# Side-chain replacements in a minibinder against a bacterial methylated-DNA--protein-cysteine methyltransferase

The surface considered here, on a bacterial methylated-DNA--protein-cysteine methyltransferase, comprises two loop segments, the end of the last helix and the tail beyond it. The binder has 67 residues. All structures and binding effects come from prediction, and none is measured.

Target sequence: MRIQTNYYQDTFESPFGKFSIRSSEHAIEEIKFTDFQQKRTHPLIDQCKKQLEEYFNSQRFEFDLPINMNGTPFQKNVWKALCSIPFGHTVSYQSIAIQLNNHTAARAVGAANGQNPIAIIVPCHRVIGKNGSLTGYAGGIQLKQQLLNLEQSMISL

Starting binder: MKLSKEERAAVRTEILKKYYEEIIGMSQEEVKEIFREVDRLLPDGTPEEVFEEYKRRIREYNRRRRQ

Here is the predicted structure of the unmutated complex.
């Protein structure tokens, strides 16, 4: 359904697995846990890879990259709210639903969280179930736990 | 008045956010050691006192390291 003209893409190898990065000429648009078959470089992709390298080395705690999140208005509102969750902290799906003034929407928040187009930079891994469960992550529960452990190691001494 | 674990984590998060450019060349262990030293120095410090001491030590560490 997405029109994919004039895009750039590459892969990035992290300690927790390989993922793909896609951008337009102007913004990062996708980070997913898949392999690409063809590389098409751009300075923006290189900048994204450098910042991700710093993040995985526990030397970067916020990203400074242009992003474009394609989705429904509700999805975009969820993803924007995710961006306010601080490094090393977590919130519940219900907390996000309340923040969006829609306290019955926790399940819909979970669905939108799982459809996050830009993993890591839009921090959907920082949303957990009320009992601490790690459901709803596109890269799987193990990766979600690894990302949380990485972040929490810097602030939970 | 003692900061809770959550309050301490929040102050550390804030310093990491605001002073990223100062921290980017430090190892994870170097940053953690500064956090531990400040917590020992200011066990009853306010969030602002702890924040300012974290900042001071990070800047001093980088000044000495670059010399």
């Amino acid at each position: 359904m997405r029109i994919q003209t004039n895009y750039y893409q590459d892969t990035f190898e992290s300690p927790f697995g390989k993922f793909s990065i896609r951008s337009s000429e102007h913004a990062i648009e996708e980070i997913k846990f898949t392999d690409f078959q063809q590389k098409r470089t751009h300075p923006l992709i290189d900048q994204c890879k450098k910042q991700l390298e710093e993040y995985f080395n526990s030397q970067r705690f916020e990203f400074d990259l242009p992003i474009n999140m394609n989705g429904t208005p509700f999805q975009k509102n969820v993803w924007k709210a995710l961006c306010s969750i601080p490094f090393g902290h977590t919130v519940s799906y219900q907390s996000i639903a309340i923040q969006l003034n829609n306290h019955t929407a926790a399940r819909a928040v979970g669905a939108a969280n799982g459809q996050n187009p830009i993993a890591i930079i839009v921090p959907c891994h920082r949303v957990i179930g009320k009992n601490g469960s790690l459901t709803g992550y596109a890269g799987g529960i193990q990766l979600k736990q690894q990302l949380l452990n990485l972040e929490q190691s810097m602030i939970s001494l | 008045m003692k900061l809770s674990k959550e309050e301490r984590a929040a102050v550390r998060t804030e310093i990491l956010k605001k002073y990223y450019e100062e921290i980017i060349g430090m190892s994870q262990e170097e940053v953690k050691e500064i956090f531990r030293e400040v917590d020992r120095l200011l066990p009853d410090g306010t969030p602002e006192e702890v924040f300012e001491e974290y900042k001071r030590r990070i800047r001093e560490y980088n000044r000495r390291r670059r010399q």

Each variant makes its replacements in the best design so far and is compared with it. The starting binder cannot be placed reliably on the target, so its residues have no assignable contacts.

## Leucine 16 to alanine, lysine 32 to arginine

Leu16 lies in the binder's first helix and Lys32 in its second. Predicted affinity declines for this variant. Its placement stays uncertain, and the start is retained.

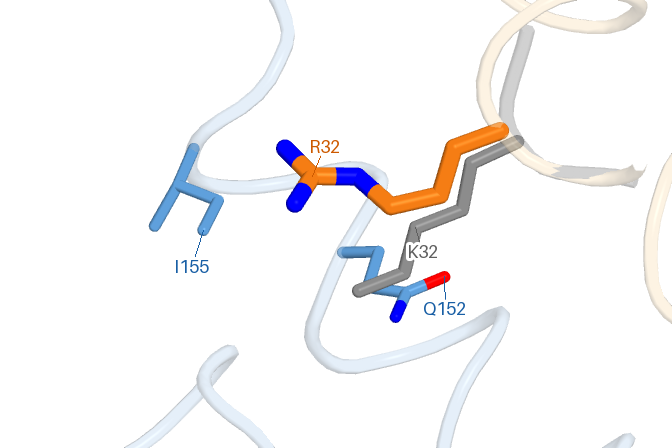
Lysine 32 to arginine near target Gln152 and Ile155, with the old binder overlaid on the new pose (old side chain gray, new orange, target blue). The close-ups each come from a single predicted structure, whose polar contacts are dashed; the description keeps to bonds found in a majority of the models.

## Alanine 9 to lysine, arginine 12 to valine

Both positions lie in the first helix. This binder is predicted to engage the target less tightly than the start. Moving the positive charge yields no dependable interface.

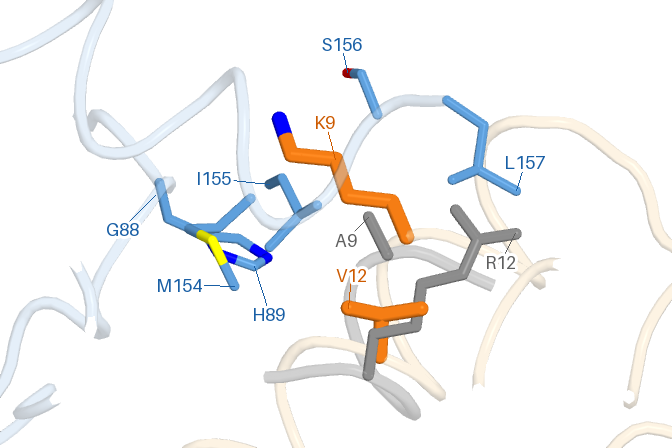
Alanine 9 to lysine and arginine 12 to valine, with target His89, Ile155 and Ser156.

## Lysine 17 to alanine, phenylalanine 35 to glutamine

One replacement falls in each of the first two helices. Modelled binding is diminished, with no trustworthy contacts to explain why.

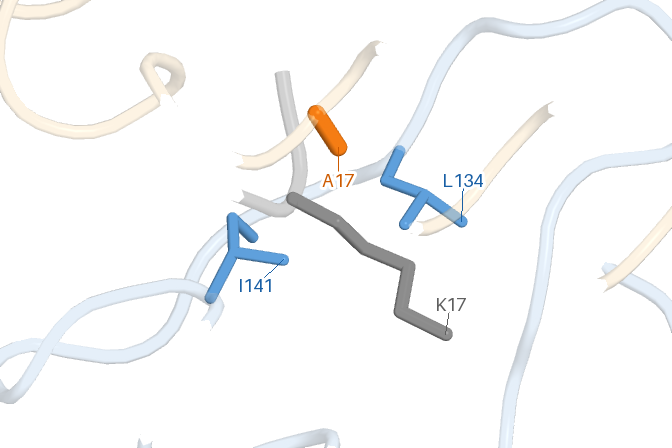
Lysine 17 to alanine near target Leu134 and Ile141, with the old binder overlaid.

## Alanine 9 to serine, leucine 16 to tyrosine

Both replacements add hydroxyl groups to the first helix. The computed effect is unfavorable, and the binding mode remains unresolved.

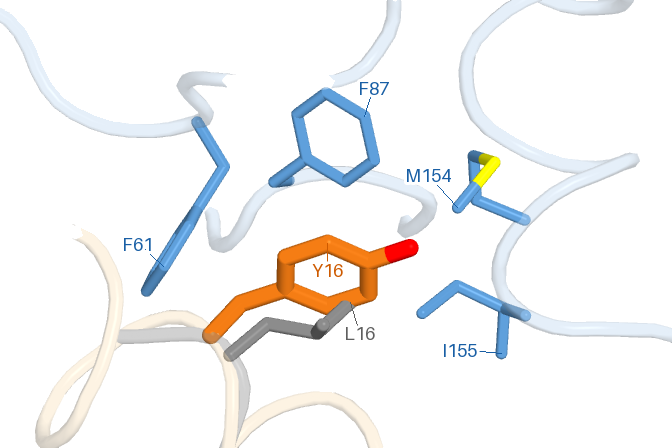
Leucine 16 to tyrosine, with target Phe61, Phe87 and Met154.

## Alanine 9 to phenylalanine, isoleucine 24 to proline

Ala9 is helical, whereas Ile24 occupies the loop after the first helix. The binder is now expected to bind less readily. A larger side chain and a stiffer loop do not settle its position.

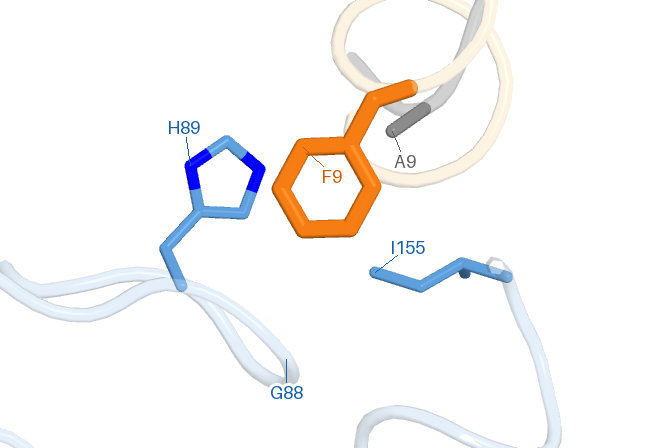
Alanine 9 to phenylalanine, with target His89 and Ile155.

## Leucine 16 to isoleucine, isoleucine 24 to tyrosine

The first helix gains a β-branched residue and the loop an aromatic one. Predicted affinity declines, again without a defined interface.

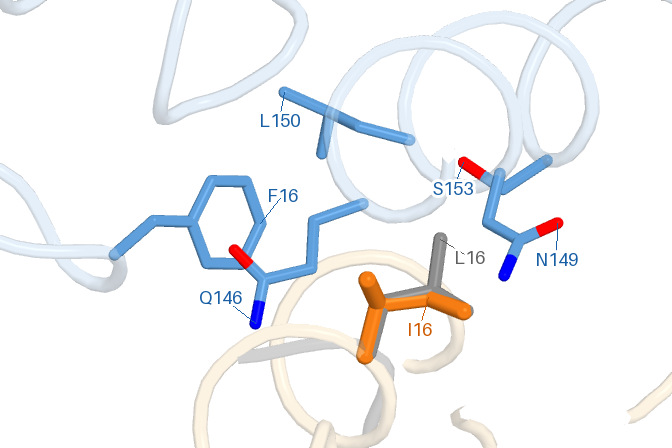
Leucine 16 to isoleucine near target Phe16 and Leu150, with the old binder overlaid.

## Alanine 9 to lysine, tyrosine 20 to glutamine

Ala9 and Tyr20 lie three turns apart on the first helix. This binder is predicted to engage the target far more tightly and becomes the best design so far.

Lys9 rests against target Ile155 and Ser156, hydrogen bonding to the serine. Gln20 meets target Arg60 and Phe61 and hydrogen bonds to the backbone of Phe61 and Glu62. An amide both donates and accepts hydrogen bonds, which plausibly suits this loop. Lys9 did not help when paired with Val12, but neither replacement is tested alone.

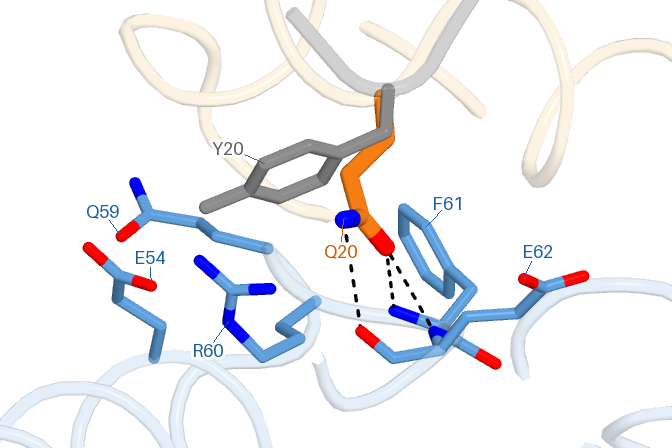
Tyrosine 20 to glutamine, with target Arg60, Phe61 and Glu62.

## Lysine 9 to isoleucine, glutamine 20 to tyrosine

Lys9 contacts the target's tail, and Gln20 the backbone of target Phe61 and Glu62. Modelled binding is greatly diminished, and placement becomes unreliable. Isoleucine has no side-chain donor and tyrosine cannot mimic the amide, so either loss could be responsible.

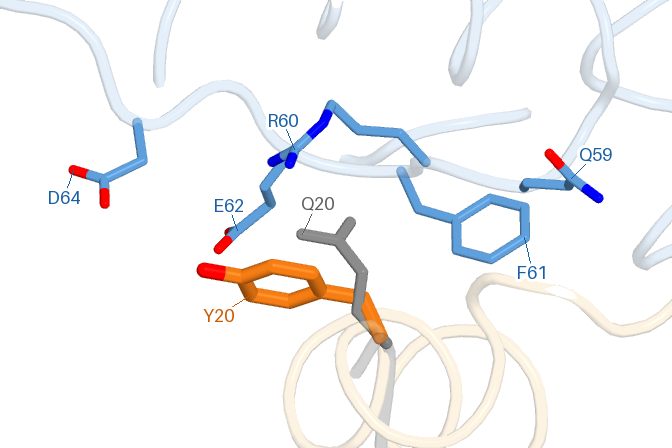
Glutamine 20 to tyrosine, with target Arg60, Phe61 and Glu62.

## Alanine 10 to valine, phenylalanine 35 to tryptophan

Ala10, in the first helix, grazes target His89, while Phe35, in the second, leans on target Leu157. The computed effect is favorable, and both replacements are kept.

Val10 remains peripheral. Trp35 preserves the Leu157 contact and hydrogen bonds to the backbone of target Met154, although binder Lys32 loses touch with Leu157. The indole NH, which phenylalanine lacks, is a likely but unisolated contributor.

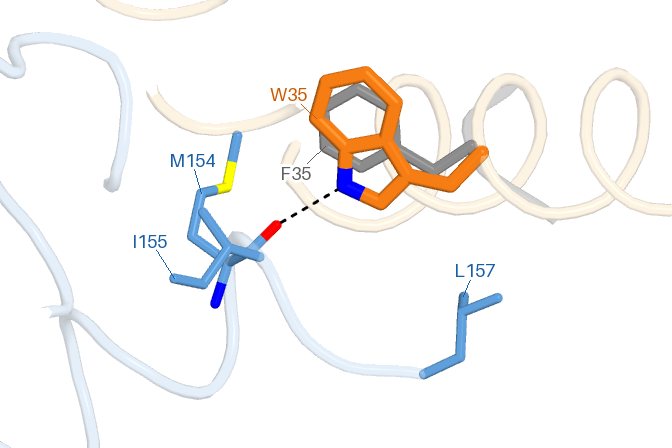
Phenylalanine 35 to tryptophan, with target Met154 and Leu157.

## Lysine 17 to tyrosine, isoleucine 34 to valine

Lys17 forms a salt bridge with target Glu62, and Ile34, in the second helix, has no persistent target contact. The binder is now expected to bind far less readily. Its placement is uncertain, and the lost charge pair does not by itself establish a cause.

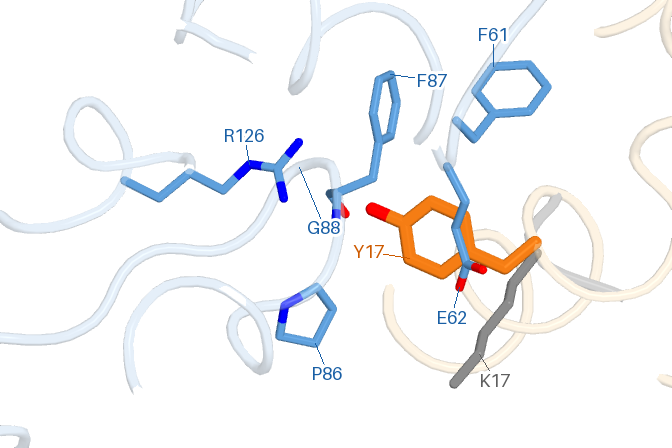
Lysine 17 to tyrosine, overlaid on the earlier pose, with target Glu62 and Phe87.

## Leucine 16 to glutamine, arginine 36 to methionine

Leu16 nestles against target Phe61, Phe87 and Met154, and Arg36, in the second helix, lies along target Leu157. Predicted affinity declines sharply, leaving no defined interface. A polar amide probably suits that hydrophobic cluster poorly, though Met36 may contribute.

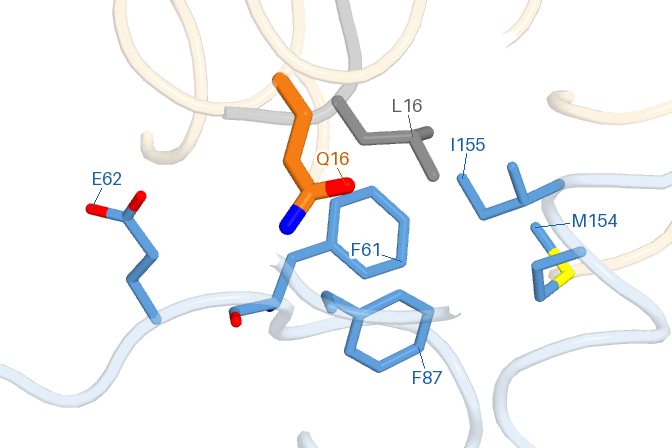
Leucine 16 to glutamine, with target Phe61, Phe87 and Met154.

## Lysine 9 to arginine, leucine 16 to isoleucine

Lys9 touches target Ile155 and Ser156, and Leu16 the hydrophobic cluster. This binder is predicted to engage far less tightly and cannot be placed reliably. Charge and hydrophobicity are conserved, so shape may matter, such as isoleucine's branch next to the backbone.

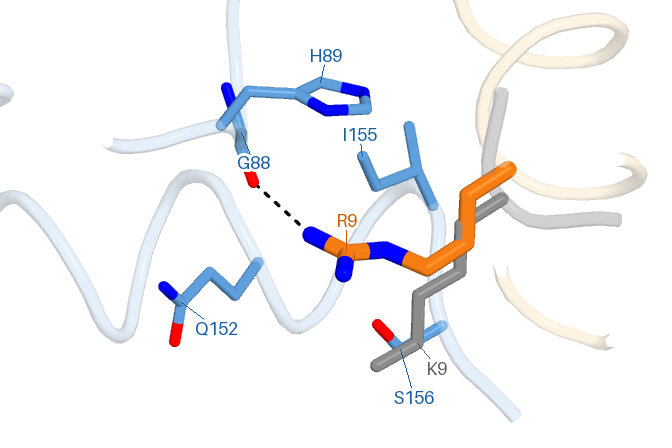
Lysine 9 to arginine, with target Ile155 and Ser156.

## Leucine 16 to alanine, isoleucine 24 to threonine

Leu16 contacts the same cluster, whereas Ile24 only brushes target Glu54 and Gln59. Modelled binding is greatly diminished, and the pose becomes doubtful. Alanine is probably too short to reach across the cluster.

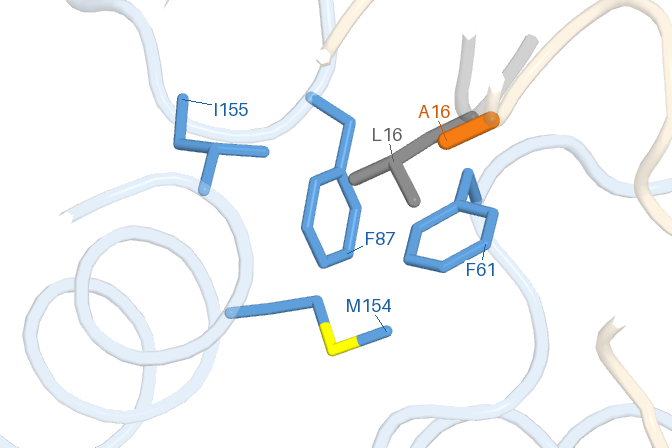
Leucine 16 to alanine, with target Phe61, Phe87 and Met154.

## Valine 10 to isoleucine, isoleucine 24 to threonine

Both residues are marginal, Val10 beside target His89 and Ile24 beside target Glu54 and Gln59. The computed effect is favorable, and both replacements are carried forward.

Ile10 and Thr24 make only glancing contacts, but the backbone of binder Gly25 gains a hydrogen bond to target Gln59, perhaps through a shift of the loop. Thr24's acceptability here points to Ala16 as the preceding variant's liability.

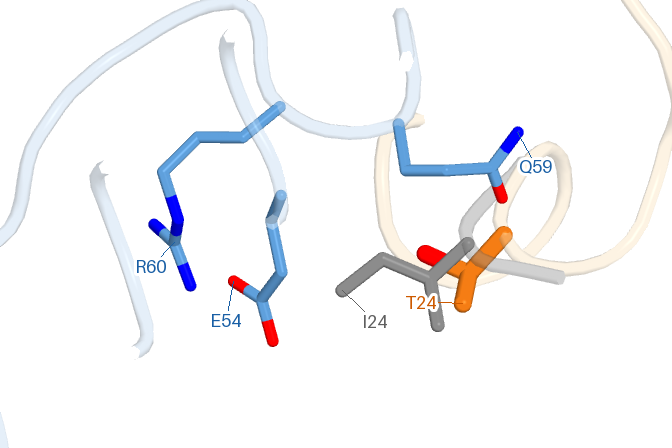
Isoleucine 24 to threonine, with target Glu54, Gln59 and Arg60.

## Isoleucine 10 to valine, lysine 17 to tyrosine

Ile10 grazes target His89, and Lys17 pairs with target Glu62. The binder is expected to bind about as before, and the variant is not adopted.

Val10 stays marginal. Tyr17 contacts target Phe61, Glu62, Pro86 and Phe87 and hydrogen bonds to the Phe87 backbone, which may offset the lost salt bridge. Tyrosine is thus tolerated in this background.

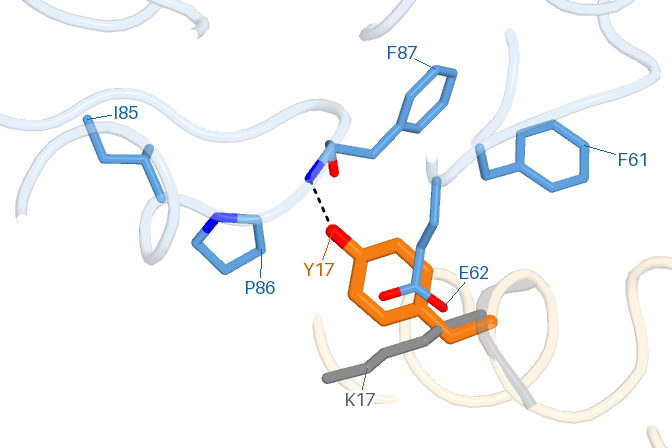
Lysine 17 to tyrosine, with target Phe61, Glu62, Pro86 and Phe87.

## Threonine 24 to alanine, isoleucine 34 to valine

Thr24 skims target Gln59, and Ile34 has no lasting target contact. Predicted affinity holds about steady, so the best design so far stands.

Ala24 settles against target Gln59, while binder Gly25 and Met26 lose their backbone hydrogen bonds to it, suggesting that these are dispensable. Val34 stays off the interface. The contacts do not explain why Tyr17 and Val34, each tolerated in this background, fared so poorly together earlier.

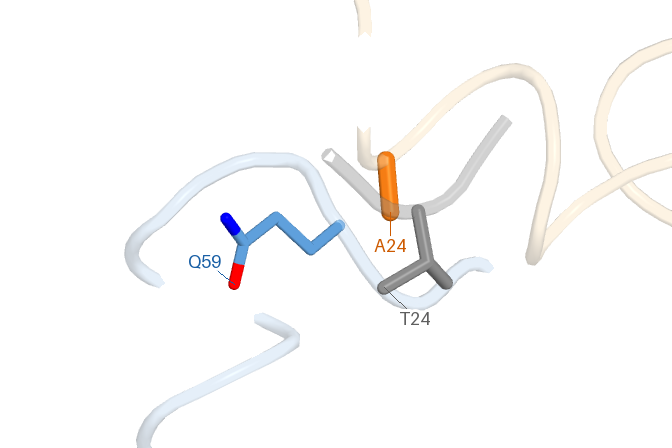
Threonine 24 to alanine, with target Gln59.

## Leucine 16 to valine, glutamine 20 to tyrosine

Leu16 meets the hydrophobic cluster, and Gln20 bonds to the target's loop backbone. This binder is predicted to engage far less tightly, with no dependable pose. Reduced nonpolar contact, the missing amide or both may be responsible.

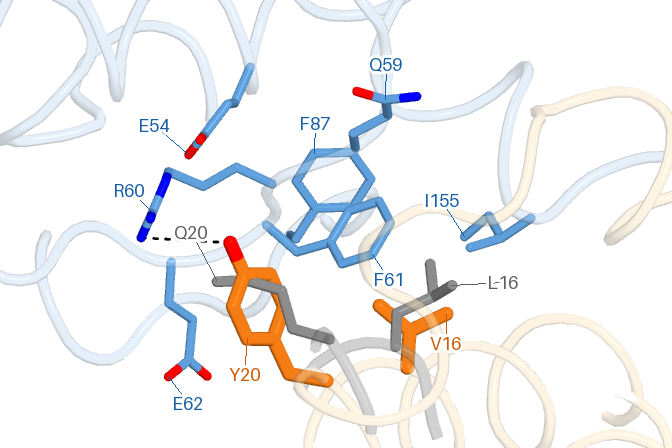
Leucine 16 to valine and glutamine 20 to tyrosine, with target Phe61, Glu62 and Phe87.

## Arginine 12 to glutamate, leucine 16 to arginine

Arg12 hydrogen bonds to the backbone of target Ile155 and contacts Ile155 and Leu157, one turn from binder Leu16 on the cluster. Modelled binding is greatly diminished, and placement is uncertain. Glutamate cannot donate to a backbone carbonyl, and Arg16 would bring charge to a nonpolar patch.

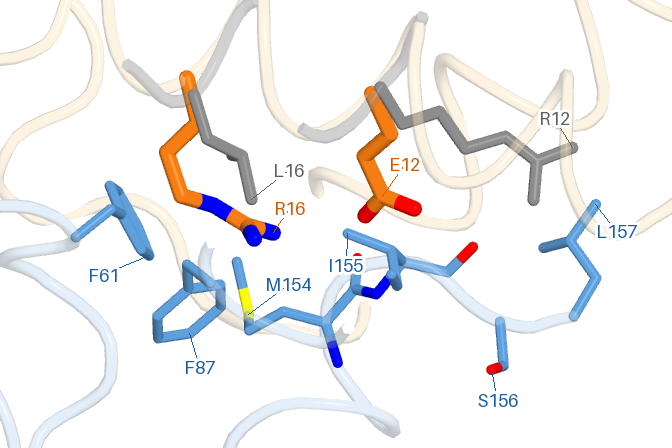
Arginine 12 to glutamate and leucine 16 to arginine, overlaid on the earlier pose, with target Phe87, Met154 and Ile155.

## Arginine 12 to leucine, leucine 16 to glutamine

Arg12 again starts against the target's tail, and Leu16 against the cluster. The computed effect is strongly unfavorable, with no reliable contacts. Leu12 lacks a side-chain donor, but Gln16 also accompanied an earlier large decline and could account for this one.

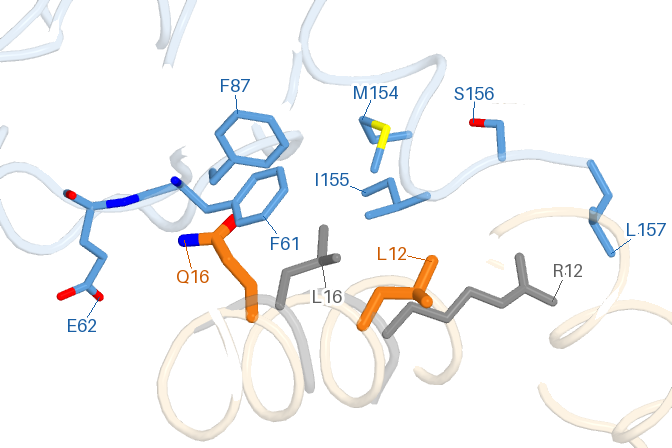
Arginine 12 to leucine and leucine 16 to glutamine, overlaid on the earlier pose, with target Phe61, Met154 and Ile155.

## The final design and the target's preferences

The best design overall carries Lys9, Ile10, Gln20, Thr24 and Trp35. It has a confidently modelled interface and is predicted to bind far better than the start.

Final binder: MKLSKEERKIVRTEILKKYQEEITGMSQEEVKEIWREVDRLLPDGTPEEVFEEYKRRIREYNRRRRQ

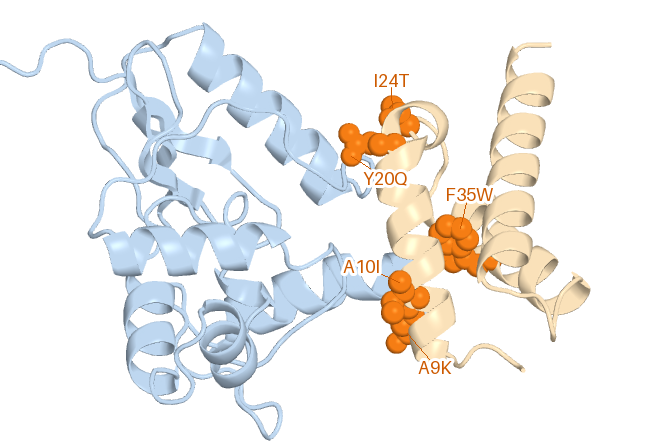
The final complex, with the target pale blue, the binder pale orange and side chains that differ from the start as orange spheres.

The predictions favor a hydrophobic center flanked by hydrogen bonds to the target's backbone. Binder position 16 favors leucine against target Phe61, Phe87 and Met154, and position 20 favors glutamine against the backbone of Phe61 and Glu62. At the target's C-terminal end, favored side chains combine nonpolar surface with a hydrogen-bond donor, as in binder Lys9, Arg12 and Trp35.

Unchanged binder residues complete the modelled interface. Thr13 bonds to target Phe87 and His89, Gln28 and Lys32 bond to target Ser153, and Ile23, Val31 and Arg36 touch target Phe61, Met154 and Leu157, respectively. Binder positions 10, 17, 24 and 34 allow some latitude, depending on background.

The predictions argue against smaller, β-branched, polar or charged residues at position 16, tyrosine at 20, and loss of arginine at 12. Because every variant pairs two replacements, these individual preferences remain inferences.